Engineer: The target is an antitoxin Xre/MbcA/ParS-like toxin-binding domain-containing protein from Pseudomonadota: MNTTSAVELQTLATLPFESARTEAGDLLGGAKLLKRMPSSRAEVHAAIVHGIPYSALFFLTDRITILSEVDVANVIGISARTLRRQKDEPKKSMPTDLASKTWLFAETLAKAAEVFGGKAEAERWMSEHAMGLDGARPIDLLRTLQGAELVNEFLGRLEYGVYN

The starting binder is a nanobody: EVQLVESGGGQVETGGSLRLSCQASGSTSRILAEAWFRQRPGKEREFVATIFVKGGRTTYGSSVKGRFTISRDNAKSTVYLQMNSLKPEDTAVYYCYALHKGGQSWGQGTQVTVSS

Predicted starting complex, target first:
Amino acid sequence: MNTTSAVELQTLATLPFESARTEAGDLLGGAKLLKRMPSSRAEVHAAIVHGIPYSALFFLTDRITILSEVDVANVIGISARTLRRQKDEPKKSMPTDLASKTWLFAETLAKAAEVFGGKAEAERWMSEHAMGLDGARPIDLLRTLQGAELVNEFLGRLEYGVYN
Amino acid sequence: EVQLVESGGGQVETGGSLRLSCQASGSTSRILAEAWFRQRPGKEREFVATIFVKGGRTTYGSSVKGRFTISRDNAKSTVYLQMNSLKPEDTAVYYCYALHKGGQSWGQGTQVTVSS
Repeated sequence: MNTTSAVELQTLATLPFESARTEAGDLLGGAKLLKRMPSSRAEVHAAIVHGIPYSALFFLTDRITILSEVDVANVIGISARTLRRQKDEPKKSMPTDLASKTWLFAETLAKAAEVFGGKAEAERWMSEHAMGLDGARPIDLLRTLQGAELVNEFLGRLEYGVYN
Repeated sequence: EVQLVESGGGQVETGGSLRLSCQASGSTSRILAEAWFRQRPGKEREFVATIFVKGGRTTYGSSVKGRFTISRDNAKSTVYLQMNSLKPEDTAVYYCYALHKGGQSWGQGTQVTVSS
């Protein structure tokens, strides 16, 4: 199969985009909203399990300029109506699955912003049918972990020429 | 704003070879990847080959792997498709495609006809 098995088996751990974790934290409001910036996968896991506040999600969603509220809500796994309702309780912690999807979305947006040269350019790419992804919209692929892996692998090939 | 112009199409006998070229112009420094697609008669446009600008990695559609080679001359912003061992089922309009920071661009297409 792959002559470089470590890359195939540990794609997220061995891929470039080392700054994406920090950039994802910044998209979620930085240390002011997250209390401390996670610097490792283990720290991201701990932050998610401990509870990331809804205010971090709103910091991100309030700064989305091209992607629709519905598309973002679908990726995160919450209805647009429920998302708007939660604005009444911004300090409440997100459920673990919602926080995980929120973090994954923020990291992917950060990676795309690095590849395309800006957050707006990344959002536009995510909202359009991408021929390199068999015509899928990247935002739609992010609705599942498998789709997110496809998007992240493609971004790696674009920015660093990394292996699948 | 990236413009793509294909050339090199034509008629060739089964087993023959052709080399397609795609000249990019405009904001060519913003190109991230280039590819060839084709549309066979009565079929939807299908993937043929991709080359990623960083690293030069290539991928191929299963029907052309081993027979076609994509390459890129970075200095000329030109991508090529060397097509060997051509078959009648390779008859199609071949389109150049570029993914760049501003979006996606397509060429106008060039006809390849493989006669038996």

Where do they meet?

Analyst: At target helix residues V115, F116, F154 and R157 through E159, and loop residues H129, M131 and Y163. Numbering is sequential along each chain, with no antibody scheme. All structures and outcomes here are computed predictions, not measurements.

Engineer: Call the best binder so far the parent. What is expected of binder mutations L99->Q + Q104->V, in CDR3?

Analyst: Binding is likely much impaired, and no reliable pose emerges. L99 lies against target F116, F154 and L158, while Q104 hydrogen-bonds to the target backbone at H129 and M131. Making the first polar or the second nonpolar could each be costly.

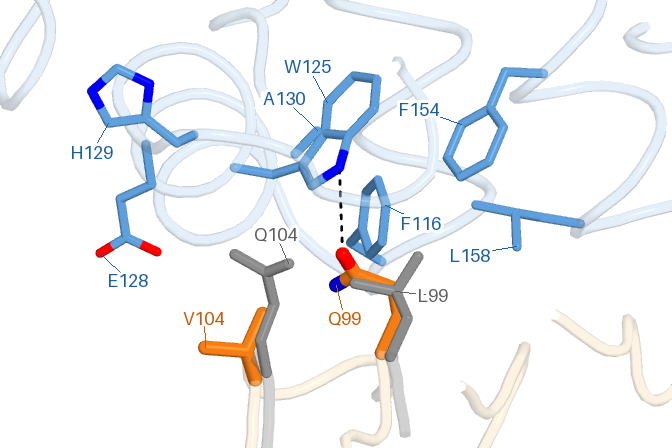
L99->Q + Q104->V near target F116, H129 and F154, with old side chains gray, new ones orange and target residues blue. In every panel, a dashed line is a polar contact in that particular model; the text follows the consensus of the predictions, so the two can differ.

Engineer: Is F52->Y, in CDR2, a help or a hindrance?

Analyst: A predicted help, so it joins the parent. The ring keeps its contacts with target F154, R157 and L158, and a new hydrogen bond to R157 plausibly supplies the gain.

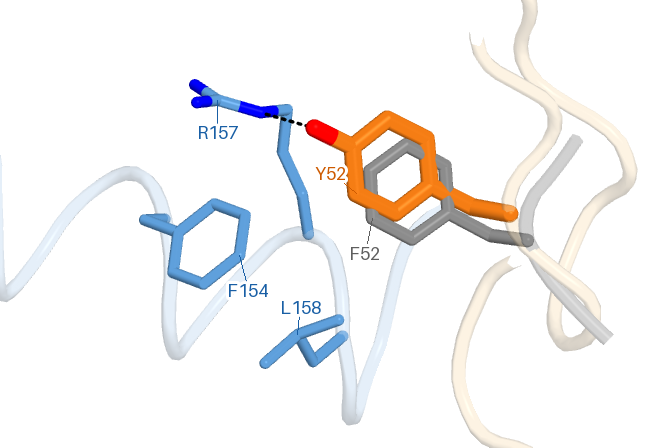
F52->Y beside target F154, R157 and L158.

Engineer: Is Y52->F + Q104->E predicted to bind more strongly?

Analyst: No, far more weakly. The reversion gives up the bond to target R157. Glutamate keeps the backbone bond to target M131 but loses H129, perhaps because it lacks glutamine's side-chain hydrogen donor.

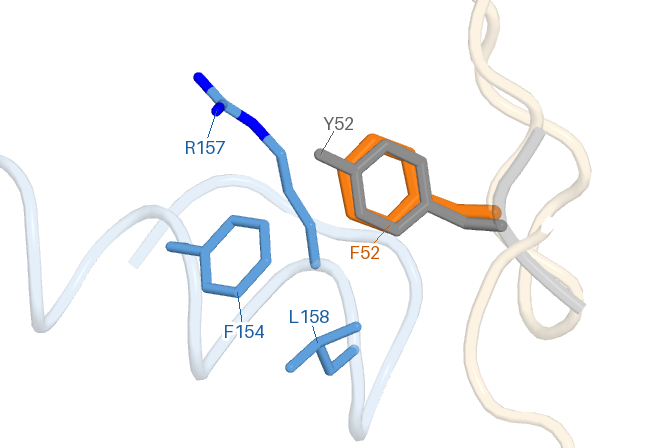
Y52->F beside target F154, R157 and L158.

Engineer: What does Q104->S do to predicted binding?

Analyst: Decline. Serine seems too short to reach the target backbone, and both bonds go. Packing on target M131 also shifts, from binder W106 to T50 and L99.

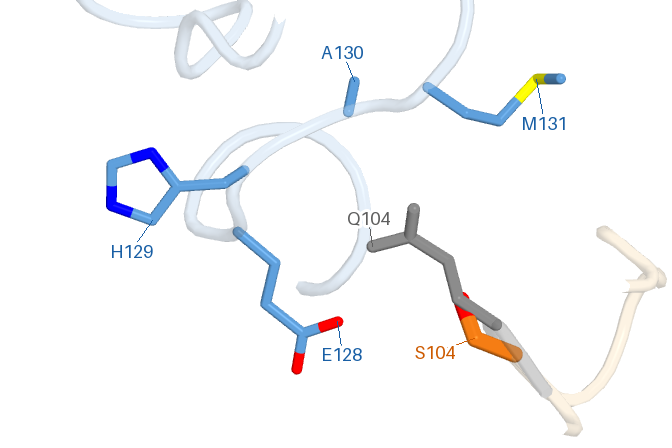
Q104->S near target H129 and M131.

Engineer: Would H100->L, in CDR3, make a stronger or weaker candidate?

Analyst: Much weaker, the prediction says, with no dependable pose. H100 only grazes target F116, so contacts don't explain this. It may support the loop's shape.

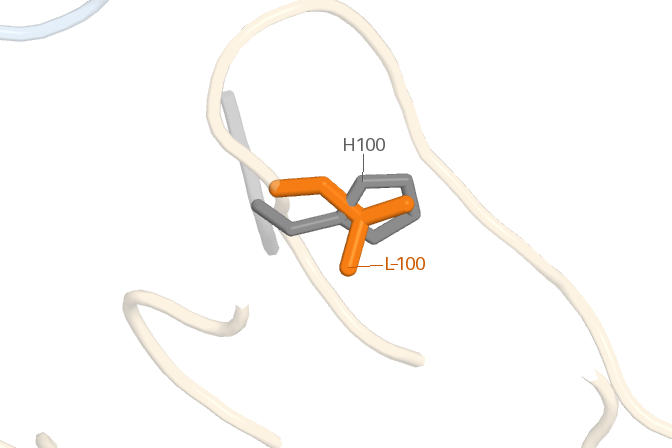
H100->L, with no target residue close enough to draw.

Engineer: Tell me if G55->P + H100->V compromises binding.

Analyst: Yes, severely in the model, which finds no convincing placement. G55, in CDR2, has no lasting target contact. Proline may restrict that loop, but H100 is also replaced again, so the blame is unclear.

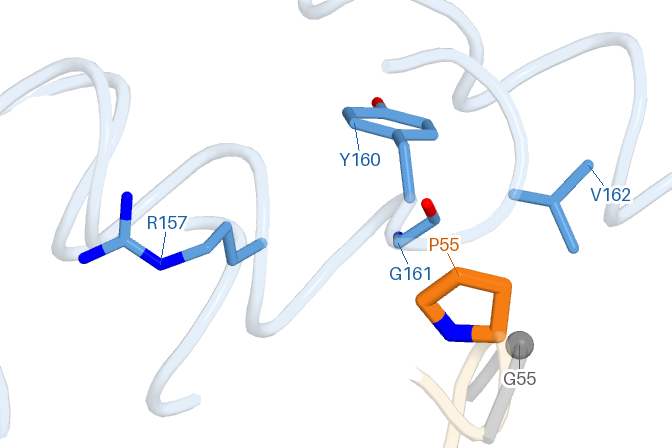
G55->P laid onto the parent's pose, near target R157, Y160 and G161.

Engineer: What is the expected outcome of Y52->Q + Q104->I?

Analyst: Likely far below the parent, with the pose uncertain. Glutamine removes the ring lying on target F154, R157 and L158, and isoleucine's side chain cannot hydrogen-bond to the target loop. Either could matter.

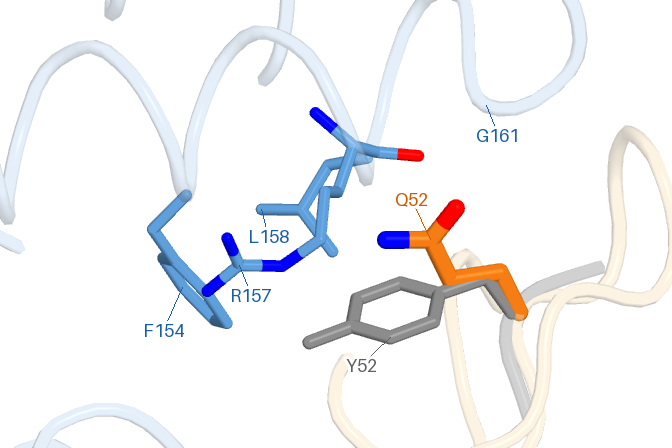
Y52->Q laid onto the parent's pose, near target F154, R157 and L158.

Engineer: Your verdict on K54->E, in CDR2?

Analyst: A major predicted hindrance, leaving no trustworthy pose. K54 forms a salt bridge with target E159, and reversing its charge presumably turns attraction into repulsion.

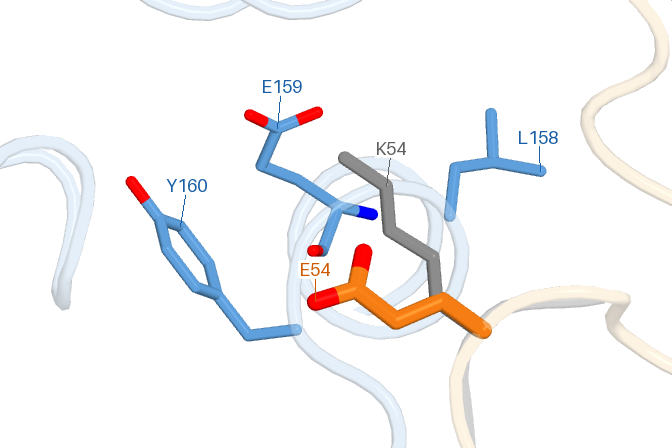
K54->E laid onto the parent's pose, beside target E159.

Engineer: Does A33->L + R57->F look like a tighter binder?

Analyst: Yes, it is predicted to bind more strongly and becomes the parent. In CDR1, A33 only brushes target L158, whereas leucine packs against both F154 and L158. In CDR2, phenylalanine removes a positive charge beside target R157 and rests on R157 and Y163. Both changes look useful, though they arrive together. The gain comes despite binder Y52 losing its hydrogen bond.

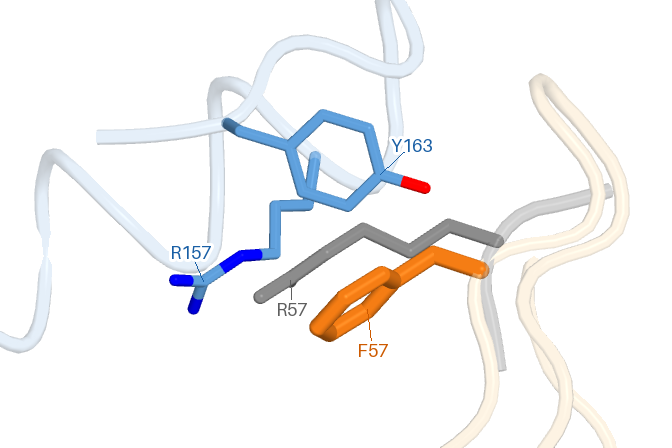
R57->F beside target R157 and Y163.

Engineer: A verdict on the predicted effect of L99->Y?

Analyst: Collapse. Binding looks far worse, and no pose is credible. Tyrosine is probably too bulky or polar for leucine's place among target F116, F154 and L158.

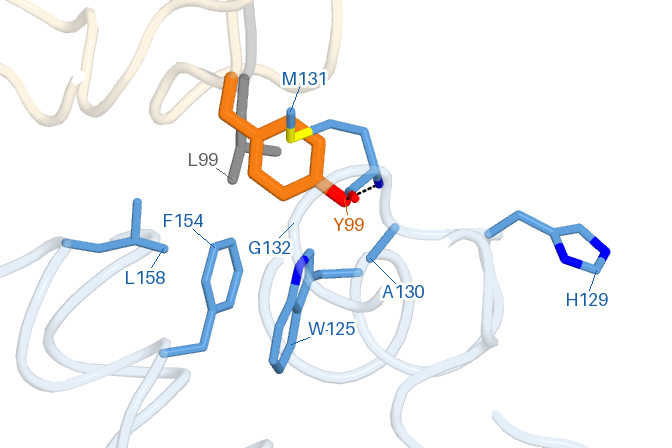
L99->Y near target W125, F154 and L158.

Engineer: Is F57->V + L99->V a stronger or weaker candidate?

Analyst: Far weaker, by prediction. V57 keeps target Y163 but loses R157, and V99 keeps target F116 but loses F154 and L158. Being hydrophobic seems insufficient without the reach.

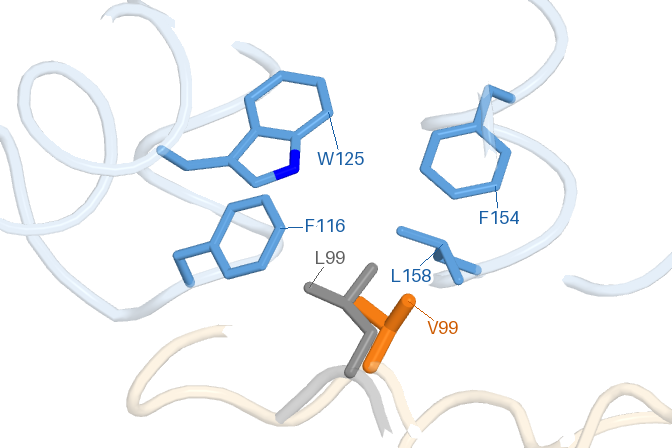
L99->V near target F116, F154 and L158.

Engineer: Does Y52->D + G55->P compromise binding?

Analyst: Yes, the modelled loss is large. Aspartate gains a salt bridge to target R157 but forfeits the ring's packing, and proline loses glycine's faint touch on target G161. Nearby, binder K54 loses all its contacts with target E159. One new salt bridge apparently cannot repay all that.

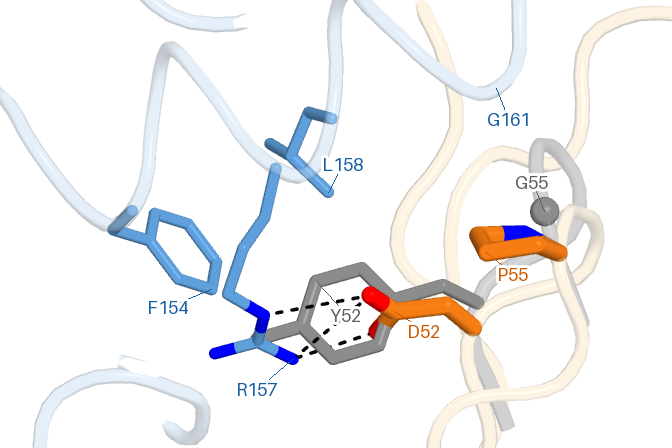
Y52->D + G55->P near target F154, R157, L158 and G161.

Engineer: How should F57->R + K101->R compare with the parent?

Analyst: Binding is likely impaired. In CDR3, R101 keeps lysine's contact with target F116 and adds a bond to the target's V115 backbone, while binder Y52 regains its bond to target R157. But R57 loses target Y163 and puts like charges together at R157, which may outweigh those additions.

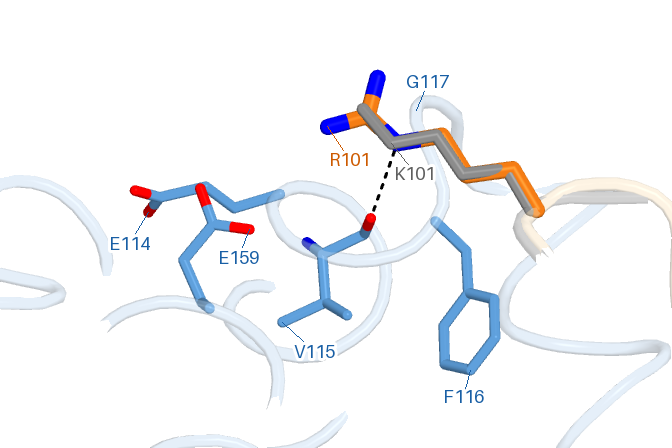
K101->R near target V115 and F116.

Engineer: Is R30->K, in CDR1, a help or a hindrance?

Analyst: Neither, really: predicted binding is about the same, and the parent stays. The charge is conserved, and neither side chain holds a steady target contact.

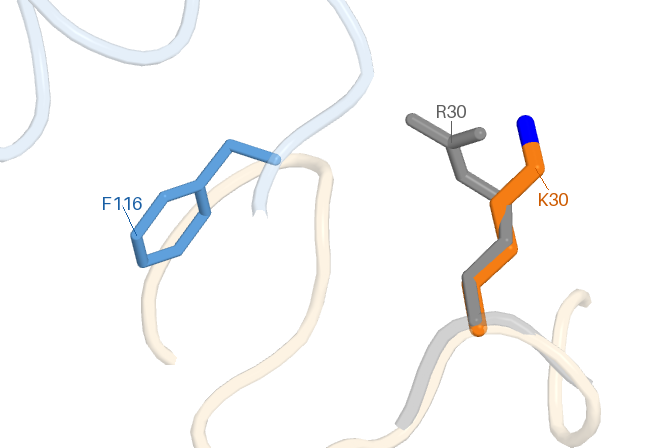
R30->K, with target F116 drawn.

Engineer: Is L99->T + K101->Y predicted to bind more strongly?

Analyst: No, much more weakly, and its placement is unreliable. Both original residues lean on target F116. Small, polar threonine probably cannot replace leucine's packing, though tyrosine may share the blame.

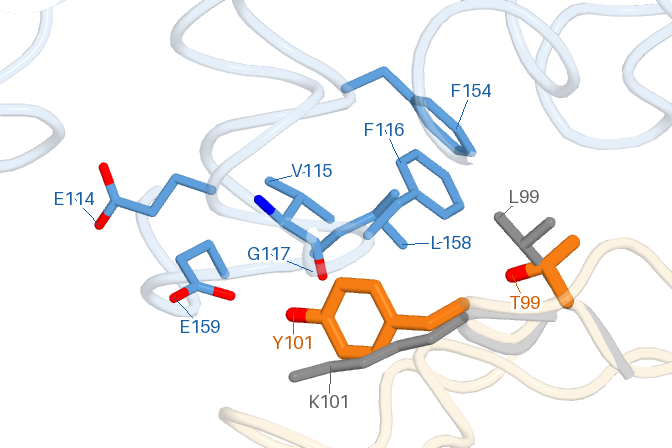
L99->T + K101->Y laid onto the parent's pose, near target F116, F154 and L158.

Engineer: And Y52->W, in brief?

Analyst: A steep predicted decline. Tryptophan still touches target F154, R157 and L158, but binder K54 loses its salt bridge to target E159, and binder Q104 its bond to target M131. The larger ring may nudge the whole nanobody out of position.

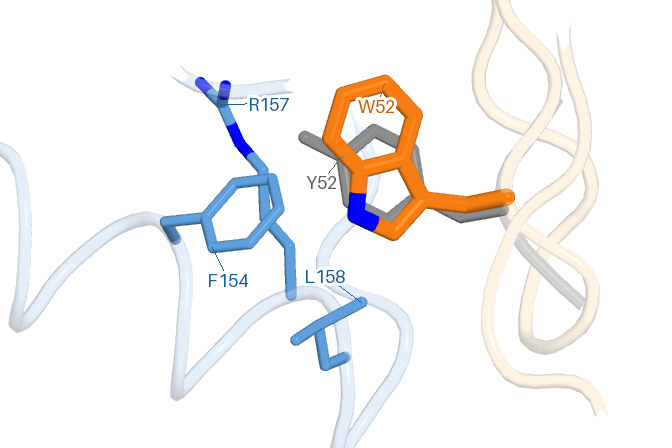
Y52->W beside target F154, R157 and L158.

Engineer: Which design comes out best?

Analyst: The one carrying A33->L + F52->Y + R57->F, predicted to bind far better than the start, with a confidently modelled interface: EVQLVESGGGQVETGGSLRLSCQASGSTSRILLEAWFRQRPGKEREFVATIYVKGGFTTYGSSVKGRFTISRDNAKSTVYLQMNSLKPEDTAVYYCYALHKGGQSWGQGTQVTVSS

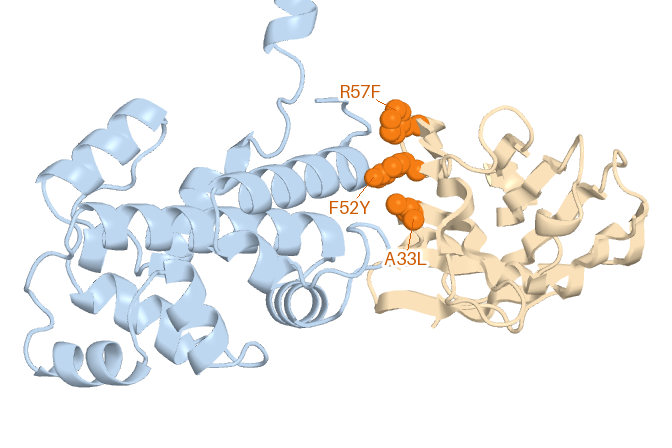
The final complex, with the target pale blue, the binder pale orange and side chains that differ from the start as orange spheres.

Engineer: So what does this target want?

Analyst: The predictions favor well-fitted hydrophobic packing on target F116, F154 and L158, from leucines at binder 32, 33 and 99 and tyrosine at 52. Around target R157 and Y163 they favor phenylalanine over arginine at binder 57, though that change is never seen alone. Binder K54 suits target E159, and binder Q104 suits the target backbone at H129 and M131. Binder F37, Y97 and W106 pack around target M131, and binder K101 rests on target F116.

They favor keeping binder H100 despite its scant contact, and argue against negative charge at 54, tryptophan at 52, tyrosine at 99 and serine at 104. Smaller or polar residues at 99 and proline at 55 also fare badly, although only in paired mutations. Extra polar bonds do not appear to make up for lost packing.